Side-chain substitutions in a minibinder against a GST C-terminal domain

The target was a GST C-terminal domain-containing protein from Pseudictyota dubia, possibly a single domain of it: MQRYAAKKAGFYPTDDIDALVCDECCDTLEEFLLKFPFAAKDEEEKKAKRAEFVKGPMTEISKFIEQKIQDAGGKGFVASGPSVADIMLMVNVKSVESGFMDYINTDFYTNYPGITAVTTAMKEHPKVKAYYDSLN

The starting binder had 64 residues: MSELEKIAKAVRKLAKEAIKIAKEGNDDPKDVFFEKFPKLLPKIDDLDEKAFLMEQFLEVMSEL

Here is the predicted structure of the unmutated complex.
Amino acid sequence: MQRYAAKKAGFYPTDDIDALVCDECCDTLEEFLLKFPFAAKDEEEKKAKRAEFVKGPMTEISKFIEQKIQDAGGKGFVASGPSVADIMLMVNVKSVESGFMDYINTDFYTNYPGITAVTTAMKEHPKVKAYYDSLN
Amino acid sequence: MSELEKIAKAVRKLAKEAIKIAKEGNDDPKDVFFEKFPKLLPKIDDLDEKAFLMEQFLEVMSEL
């Protein structure tokens, strides 16, 4: 374990394959916000751009993440246990479900059972609670 | 000031700027903030700090 990784060992995977998956997923989940089509000249263009985002990048991100969760056993984590990738996933999920994003269905993630399971697993996991407590 | 405290402060400063800009332009402050927020993501390499930045996004959006 590298010295830097030891400071974060509680929420960054120690297994090299899990760490690779975590890194890939974090990069992919960041792209959600980076590629989001916030700019539009009017409401009709905003709706059209967001429909394309849902059909393209949002679906691609969601399918990729869902597959990683299923490969890890479908128990609601991107890798074999909770990591920063699951935190970033929760931000994307909660942003959509809260209705912050006009013209994007708040029930979008009901099509992704692995992603849906993350919301439950993250609420109940003691390690996740410890992470949030450490931020205060 | 810790790095996380600096991140929280920067996000809150951006939110205040977004409210001011939105008021002057008669726009929705959520749209102004969301347009500007993603520019912060590439400036942070540490994954724990980036995750915290993204959590700050969620918190601010819920308040606007």
């Amino acid at each position: 374990m590298q010295r830097y990784a030891a400071k974060k060992a509680g929420f960054y995977p120690t297994d090299d394959i899990d760490a690779l998956v975590c890194d890939e997923c974090c990069d992919t989940l960041e792209e959600f916000l980076l590629k989001f089509p916030f700019a539009a000249k009017d409401e009709e263009e905003k709706k059209a751009k967001r429909a394309e985002f849902v059909k393209g990048p949002m679906t691609e991100i969601s399918k990729f993440i869902e597959q990683k969760i299923q490969d890890a056993g479908g128990k609601g984590f991107v890798a074999s246990g909770p990591s920063v990738a699951d935190i970033m996933l929760m931000v994307n999920v909660k942003s959509v479900e809260s209705g912050f994003m006009d013209y994007i269905n708040t029930d979008f993630y009901t099509n992704y059972p692995g992603i849906t399971a993350v919301t439950t697993a993250m609420k109940e996991h003691p390690k996740v609670k410890a992470y949030y407590d450490s931020l205060n | 000031m810790s790095e996380l405290e600096k991140i929280a402060k920067a996000v809150r400063k951006l939110a205040k700027e977004a409210i001011k800009i939105a008021k002057e332009g008669n726009d929705d402050p959520k749209d102004v903030f969301f347009e500007k927020f993603p520019k912060l993501l590439p400036k942070i390499d540490d994954l724990d700090e980036k995750a915290f930045l993204m959590e700050q996004f969620l918190e601010v959006m819920s308040e606007l």

The site was largely helical. The target's Leu33, Leu34, Ile87, Met88 and Val91 formed a hydrophobic surface, bordered by the loop residues Tyr12, Phe36, Phe38 and Phe100 and by charged groups such as Glu30, Lys46 and Lys94. The binder met it with its second and third helices. All structures, and all gains, losses and ties reported here, were computational estimates rather than measurements. Each mutant was made from and compared with the best binder so far, called the working design, and substituted residues always belong to the binder.

1. With serine in place of Glu35 and tyrosine in place of Leu58, the binder was predicted to bind better. Ser35 still lay against the target's Phe38. Tyr58, on helix 3, kept leucine's contacts with the target's Lys94 and Phe100 but exchanged Val91 for Ser95, and binder Glu55 gained a salt bridge to Lys94. A ring with a polar tip plausibly suited this partly polar edge, although neither substitution was tested alone. Both entered the working design.

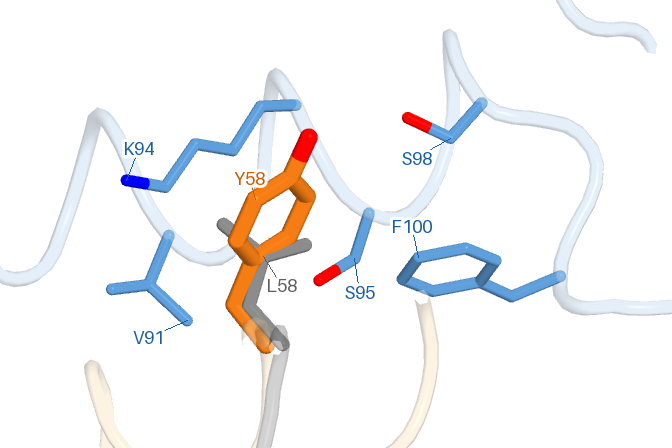
Tyrosine in place of Leu58 near the target's Lys94, Ser95 and Phe100, with the old side chain gray, the new one orange and target residues blue. The close-ups each come from a single predicted structure, whose polar contacts are dashed; only those that persist from model to model count as bonds in the text.

2. Serine in place of Asp46 scored far below the working design. This loop aspartate had only grazed the target's Lys7, and serine found no lasting partner. Elsewhere, binder Lys30, Pro38 and Ala51 lost packing contacts, but so marginal a local change did not explain the drop.

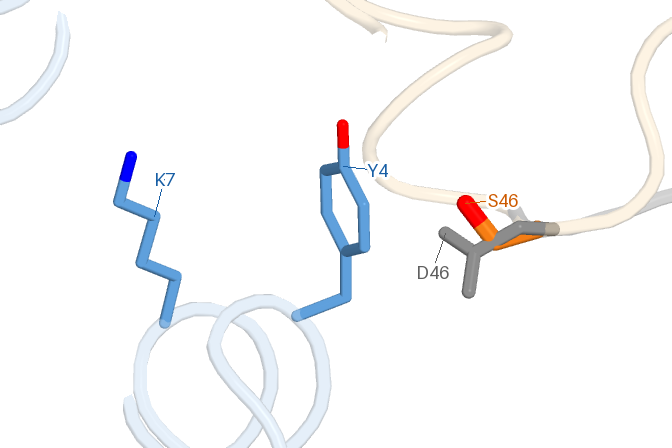
Serine in place of Asp46, with the target's Tyr4 and Lys7.

3. Predicted affinity was much lower with tyrosine in place of Lys30. The lysine, on helix 2, had rested against the target's Phe100. A rigid ring may have fitted less easily than a flexible chain, but the mutant could not be placed reliably on the target.

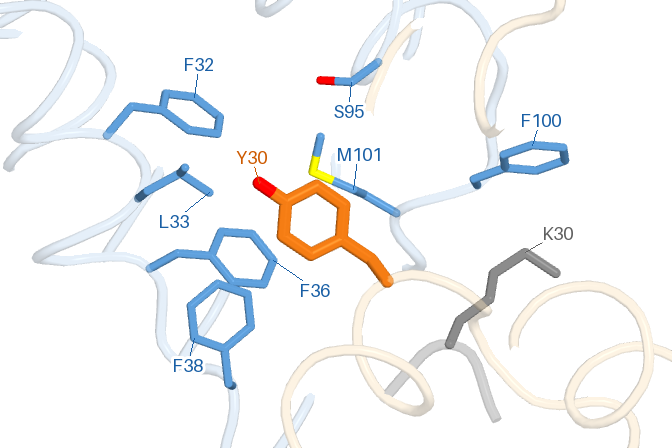
Tyrosine in place of Lys30, with the target's Phe36, Phe100 and Met101.

4. Glutamine in place of Asp31, together with isoleucine in place of Ala51, was expected to hurt badly. Asp31 had formed salt bridges with the target's Lys46 and Arg50, while Ala51 had nestled against its Ile87 and Met88. Lost charge or added bulk could have been responsible, and the modelled complex was too uncertain to tell.

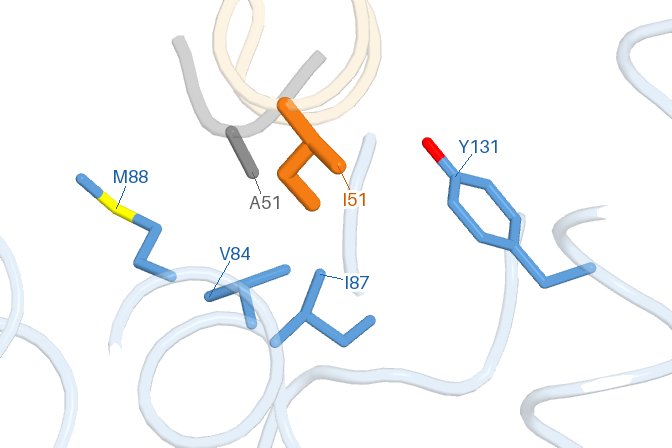
Isoleucine in place of Ala51, with the target's Val84, Ile87 and Met88.

5. The mutant with alanine in place of Ser35 and glutamate in place of Asp48 was predicted to bind worse. Ala35 still touched the target's Phe38. Where Asp48 had only brushed the target, the longer Glu48 reached Lys8 and Val84 and hydrogen-bonded to the backbone of Ala9, Gly10 and Phe11. Binder Glu55, however, left the target's Ile87. The extra hydrogen bonds brought no net benefit.

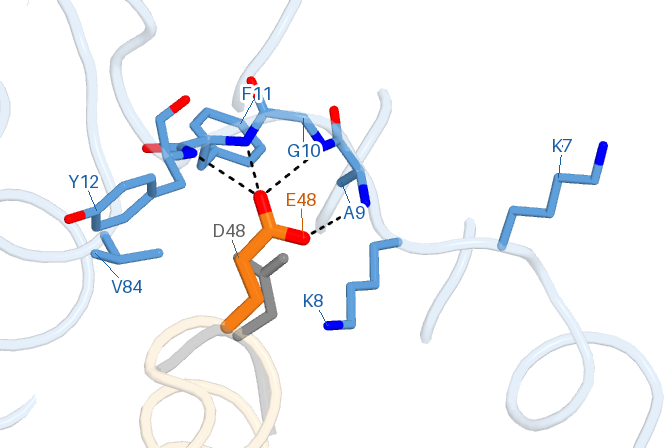
Glutamate in place of Asp48, with the target's Lys8, Ala9, Gly10 and Phe11.

6. Tryptophan in place of Pro38 and glutamate in place of Tyr58 lowered predicted affinity sharply. No trustworthy arrangement emerged. Tryptophan may have crowded the target's Leu33 and Leu34, where proline had sat, or glutamate may have been a poor replacement for the ring beside its Phe100.

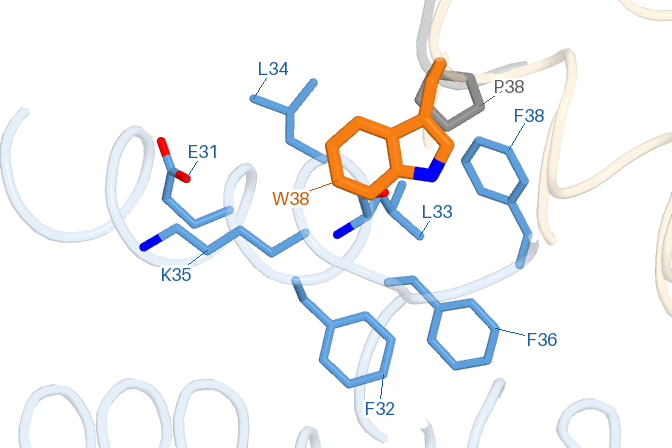
Tryptophan in place of Pro38, laid onto the earlier design's pose, with the target's Leu33 and Leu34.

7. A mutant carrying lysine in place of Glu49 and arginine in place of Glu55 scored far below the working design. The glutamates had paired with the target's Lys7 and Lys94, respectively, and both salt bridges vanished. Arg55 still touched the target's Tyr132, hydrogen-bonding to its backbone, but lost Ile87 and Val91. Positive charges facing lysines were a likely cause, although their separate costs were unknown.

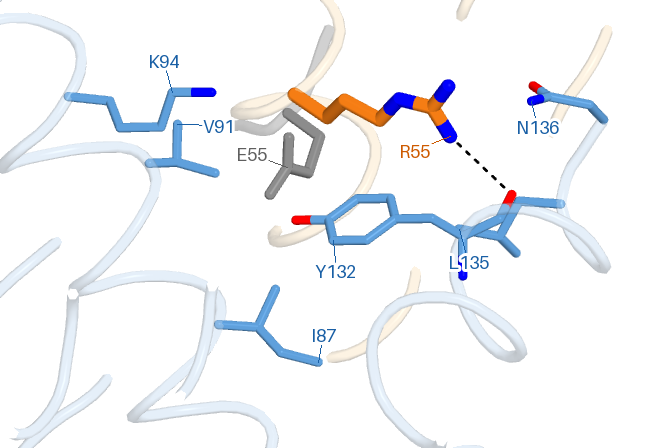
Arginine in place of Glu55, with the target's Ile87, Val91, Lys94 and Tyr132.

8. Isoleucine in place of Phe37, combined with tryptophan in place of Tyr58, was predicted to bind much worse. Phe37 had leaned on the target's Leu33, and Tyr58 on its Lys94, Ser95 and Phe100. Both substitutions kept hydrophobic bulk but altered its shape. With the binding mode unresolved, neither could be singled out.

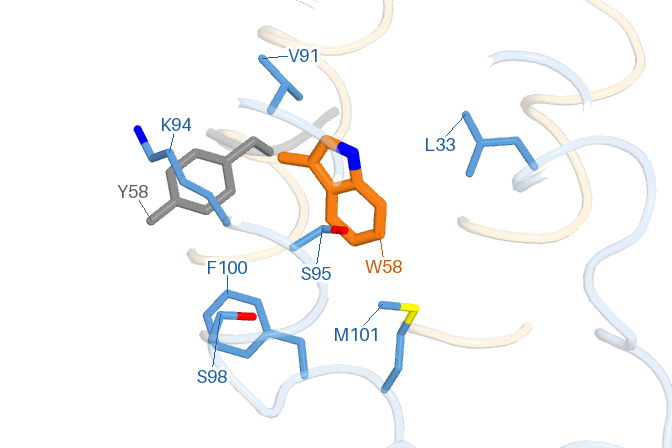
Tryptophan in place of Tyr58, with the target's Lys94, Ser95 and Phe100.

9. A large fall in predicted affinity followed isoleucine in place of Asp48. Isoleucine made firmer contact with the target's Lys8 and Val84, but binder Lys50, Ala51 and Met54 lost their respective contacts with the target's Met88, Ile87 and Val91. A larger side chain at this end of helix 3 may have disturbed its seating, which would also fit the result with glutamate.

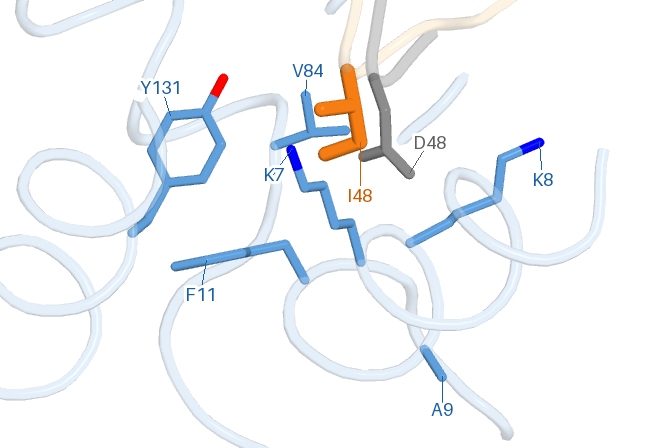
Isoleucine in place of Asp48, with the target's Lys8 and Val84.

10. Proline in place of Leu47 was expected to hurt. Leucine, early in helix 3, had reached the target's Tyr12, Asp23, Cys26 and Val84, whereas proline retained only Tyr12 and Val84. Binder Asp48 gained a backbone hydrogen bond to the target, but packing was lost at the target's Leu34 and Met88. The short ring probably filled this recess less well.

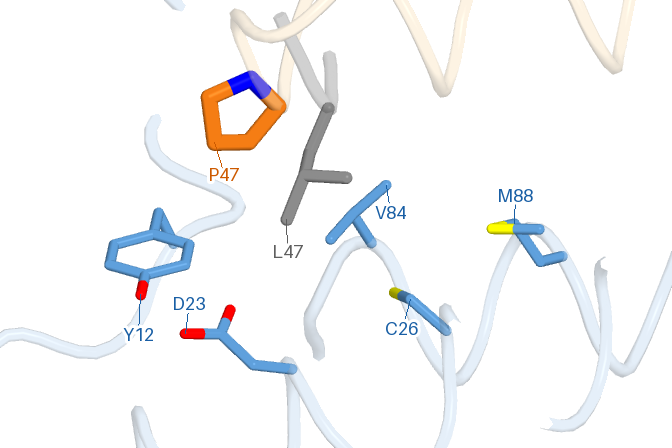
Proline in place of Leu47, with the target's Tyr12, Asp23, Cys26 and Val84.

11. With valine in place of Leu41, the binder scored far below the working design. Leucine had spanned the target's Glu30, Leu33 and Leu34 from helix 2, but valine touched only Glu30. Though equally nonpolar in character, it was apparently too short to cover the two leucines.

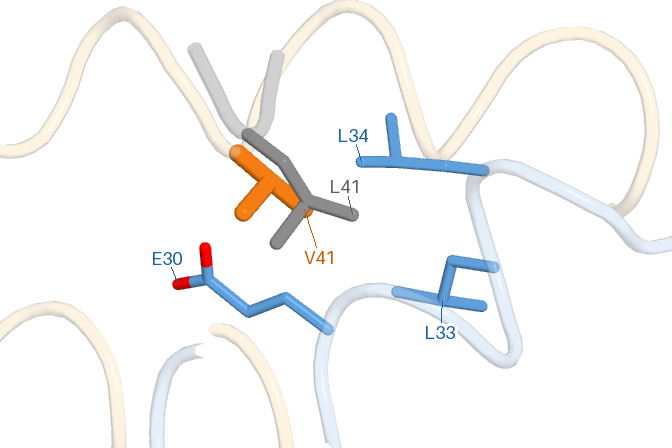
Valine in place of Leu41, with the target's Glu30, Leu33 and Leu34.

12. Phenylalanine in place of Ser62 was predicted to bind much worse. The small serine, near the end of helix 3, had adjoined the target's Phe100. There may have been no room for another ring, though the model gave no dependable structure in which to check.

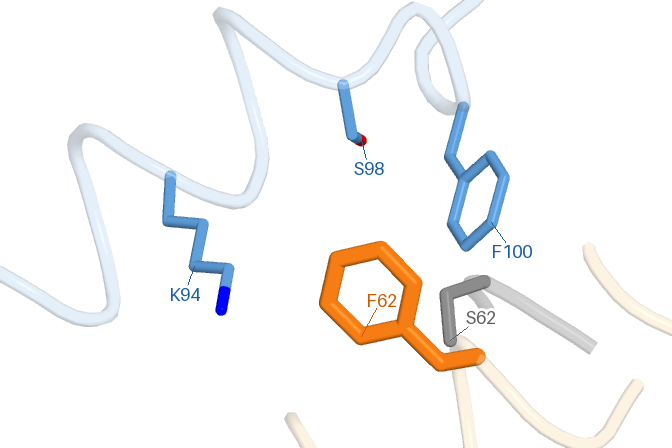
Phenylalanine in place of Ser62, with the target's Lys94, Ser98 and Phe100.

13. Tyrosine in place of Phe37 and isoleucine in place of Glu55 gave a much lower predicted affinity. The binder's placement became uncertain. Isoleucine could not reproduce the salt bridge to the target's Lys94 or the hydrogen bond to its Tyr132, but the hydroxyl added near its Leu33 might also have mattered.

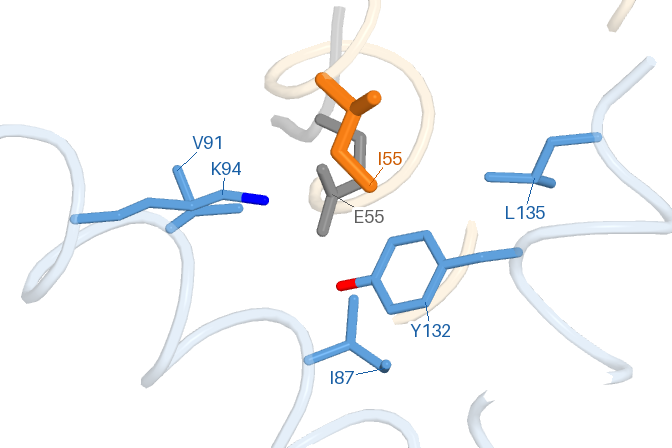
Isoleucine in place of Glu55, laid onto the earlier design's pose, with the target's Val91, Lys94 and Tyr132.

14. Threonine in place of Pro38 scored above the working design. Proline had touched the target's Leu33 and Leu34, and threonine kept only Leu34. Binder Phe37 also left Leu33, while binder Phe34 gained the target's Phe38. These contacts did not clearly explain the gain. Proline lacks a backbone amide hydrogen, so a compact replacement may have let helix 2 settle more comfortably. Thr38 joined the working design.

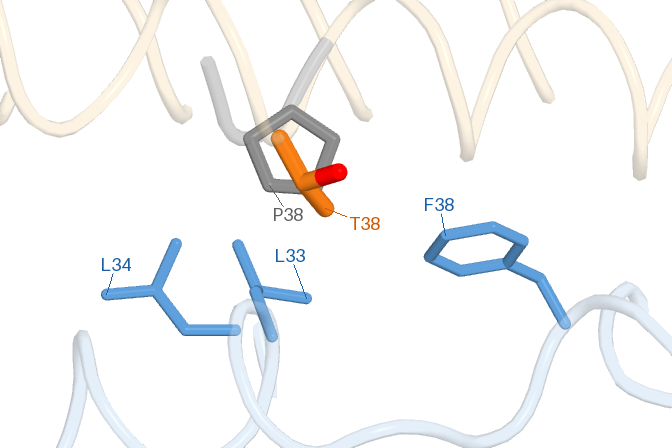
Threonine in place of Pro38, with the target's Leu33, Leu34 and Phe38.

15. Serine in place of Asp46, now alongside Thr38, left predicted affinity essentially unchanged. Neither side chain held on to the target. The contrast with mutant 2 suggested that the effect depended on the surrounding design or on variability in the prediction. Asp46 was retained.

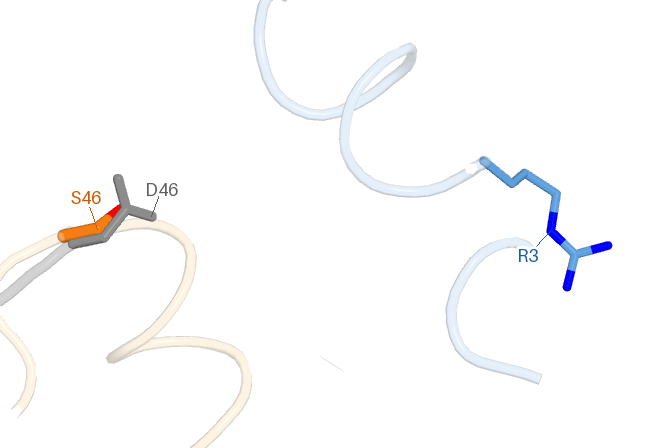
Serine in place of Asp46, with the target's Arg3.

16. The binder was predicted to bind worse with histidine in place of Leu47 and phenylalanine in place of Gln56. Histidine hydrogen-bonded to the target's Asp23 and Asp27 and kept Cys26, but gave up Tyr12 and Val84. Position 56 made no sustained contact in either form. Binder Tyr58 also lost a hydrogen bond to the target's Ser98, and Ser62 left its Phe100. Polar bonds may have been a poor exchange for leucine's packing, though Phe56 could have contributed.

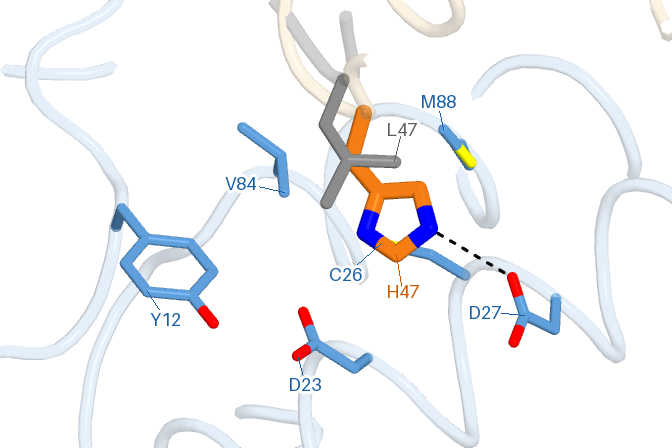
Histidine in place of Leu47, with the target's Tyr12, Asp23, Asp27 and Val84.

17. Phenylalanine in place of both Leu4 and Gln56 was expected to hurt greatly. The complex could not be modelled with confidence. Neither Leu4, on helix 1, nor Gln56 had engaged the target steadily, so interface contacts offered no explanation.

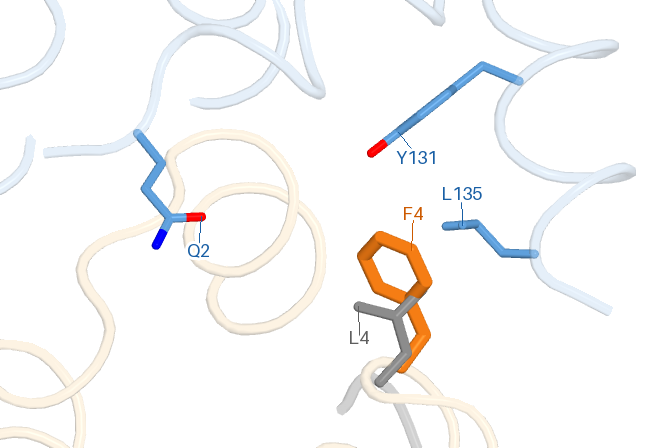
Phenylalanine in place of Leu4, with the target's Gln2, Tyr131 and Leu135.

The best design overall was mutant 14, carrying Ser35, Thr38 and Tyr58. It was predicted to bind far better than the starting binder, with a confidently modelled interface: MSELEKIAKAVRKLAKEAIKIAKEGNDDPKDVFFSKFTKLLPKIDDLDEKAFLMEQFYEVMSEL

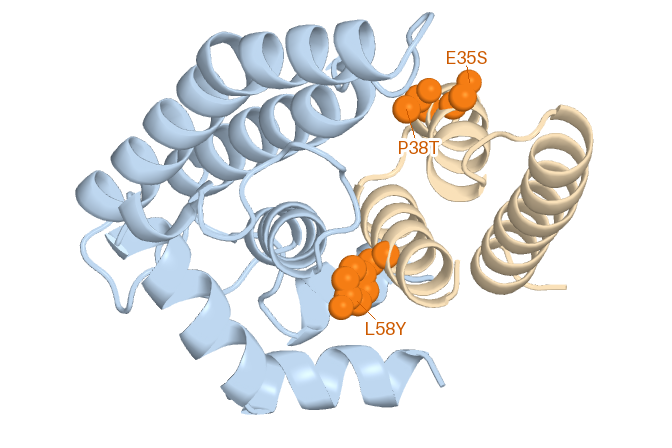
The final complex, with the target pale blue, the binder pale orange and side chains that differ from the start as orange spheres.

The predictions favored a closely fitted hydrophobic center. Leucine suited binder position 41, over the target's Leu33 and Leu34, and position 47, against its Tyr12, Cys26 and Val84. Binder Phe34, Met54, Phe57 and Met61 supplied further nonpolar packing but were never varied. The best-scoring design also had tyrosine at 58, packing beside the target's Phe100 and hydrogen-bonding to its Ser98, and compact residues at 35, 38, 51 and 62.

Around this center, the favored charges were complementary: binder Asp31 faced the target's Lys46 and Arg50, binder Lys50 its Glu30, and binder Glu55 its Lys94. The predictions argued against shortening Leu41 or Leu47, enlarging Asp48, or putting the tested aromatic rings at 30 and 62. Less directly, because substitutions came in pairs, they discouraged removing the acidic partners of the target's basic residues or gaining hydrogen bonds at the expense of packing.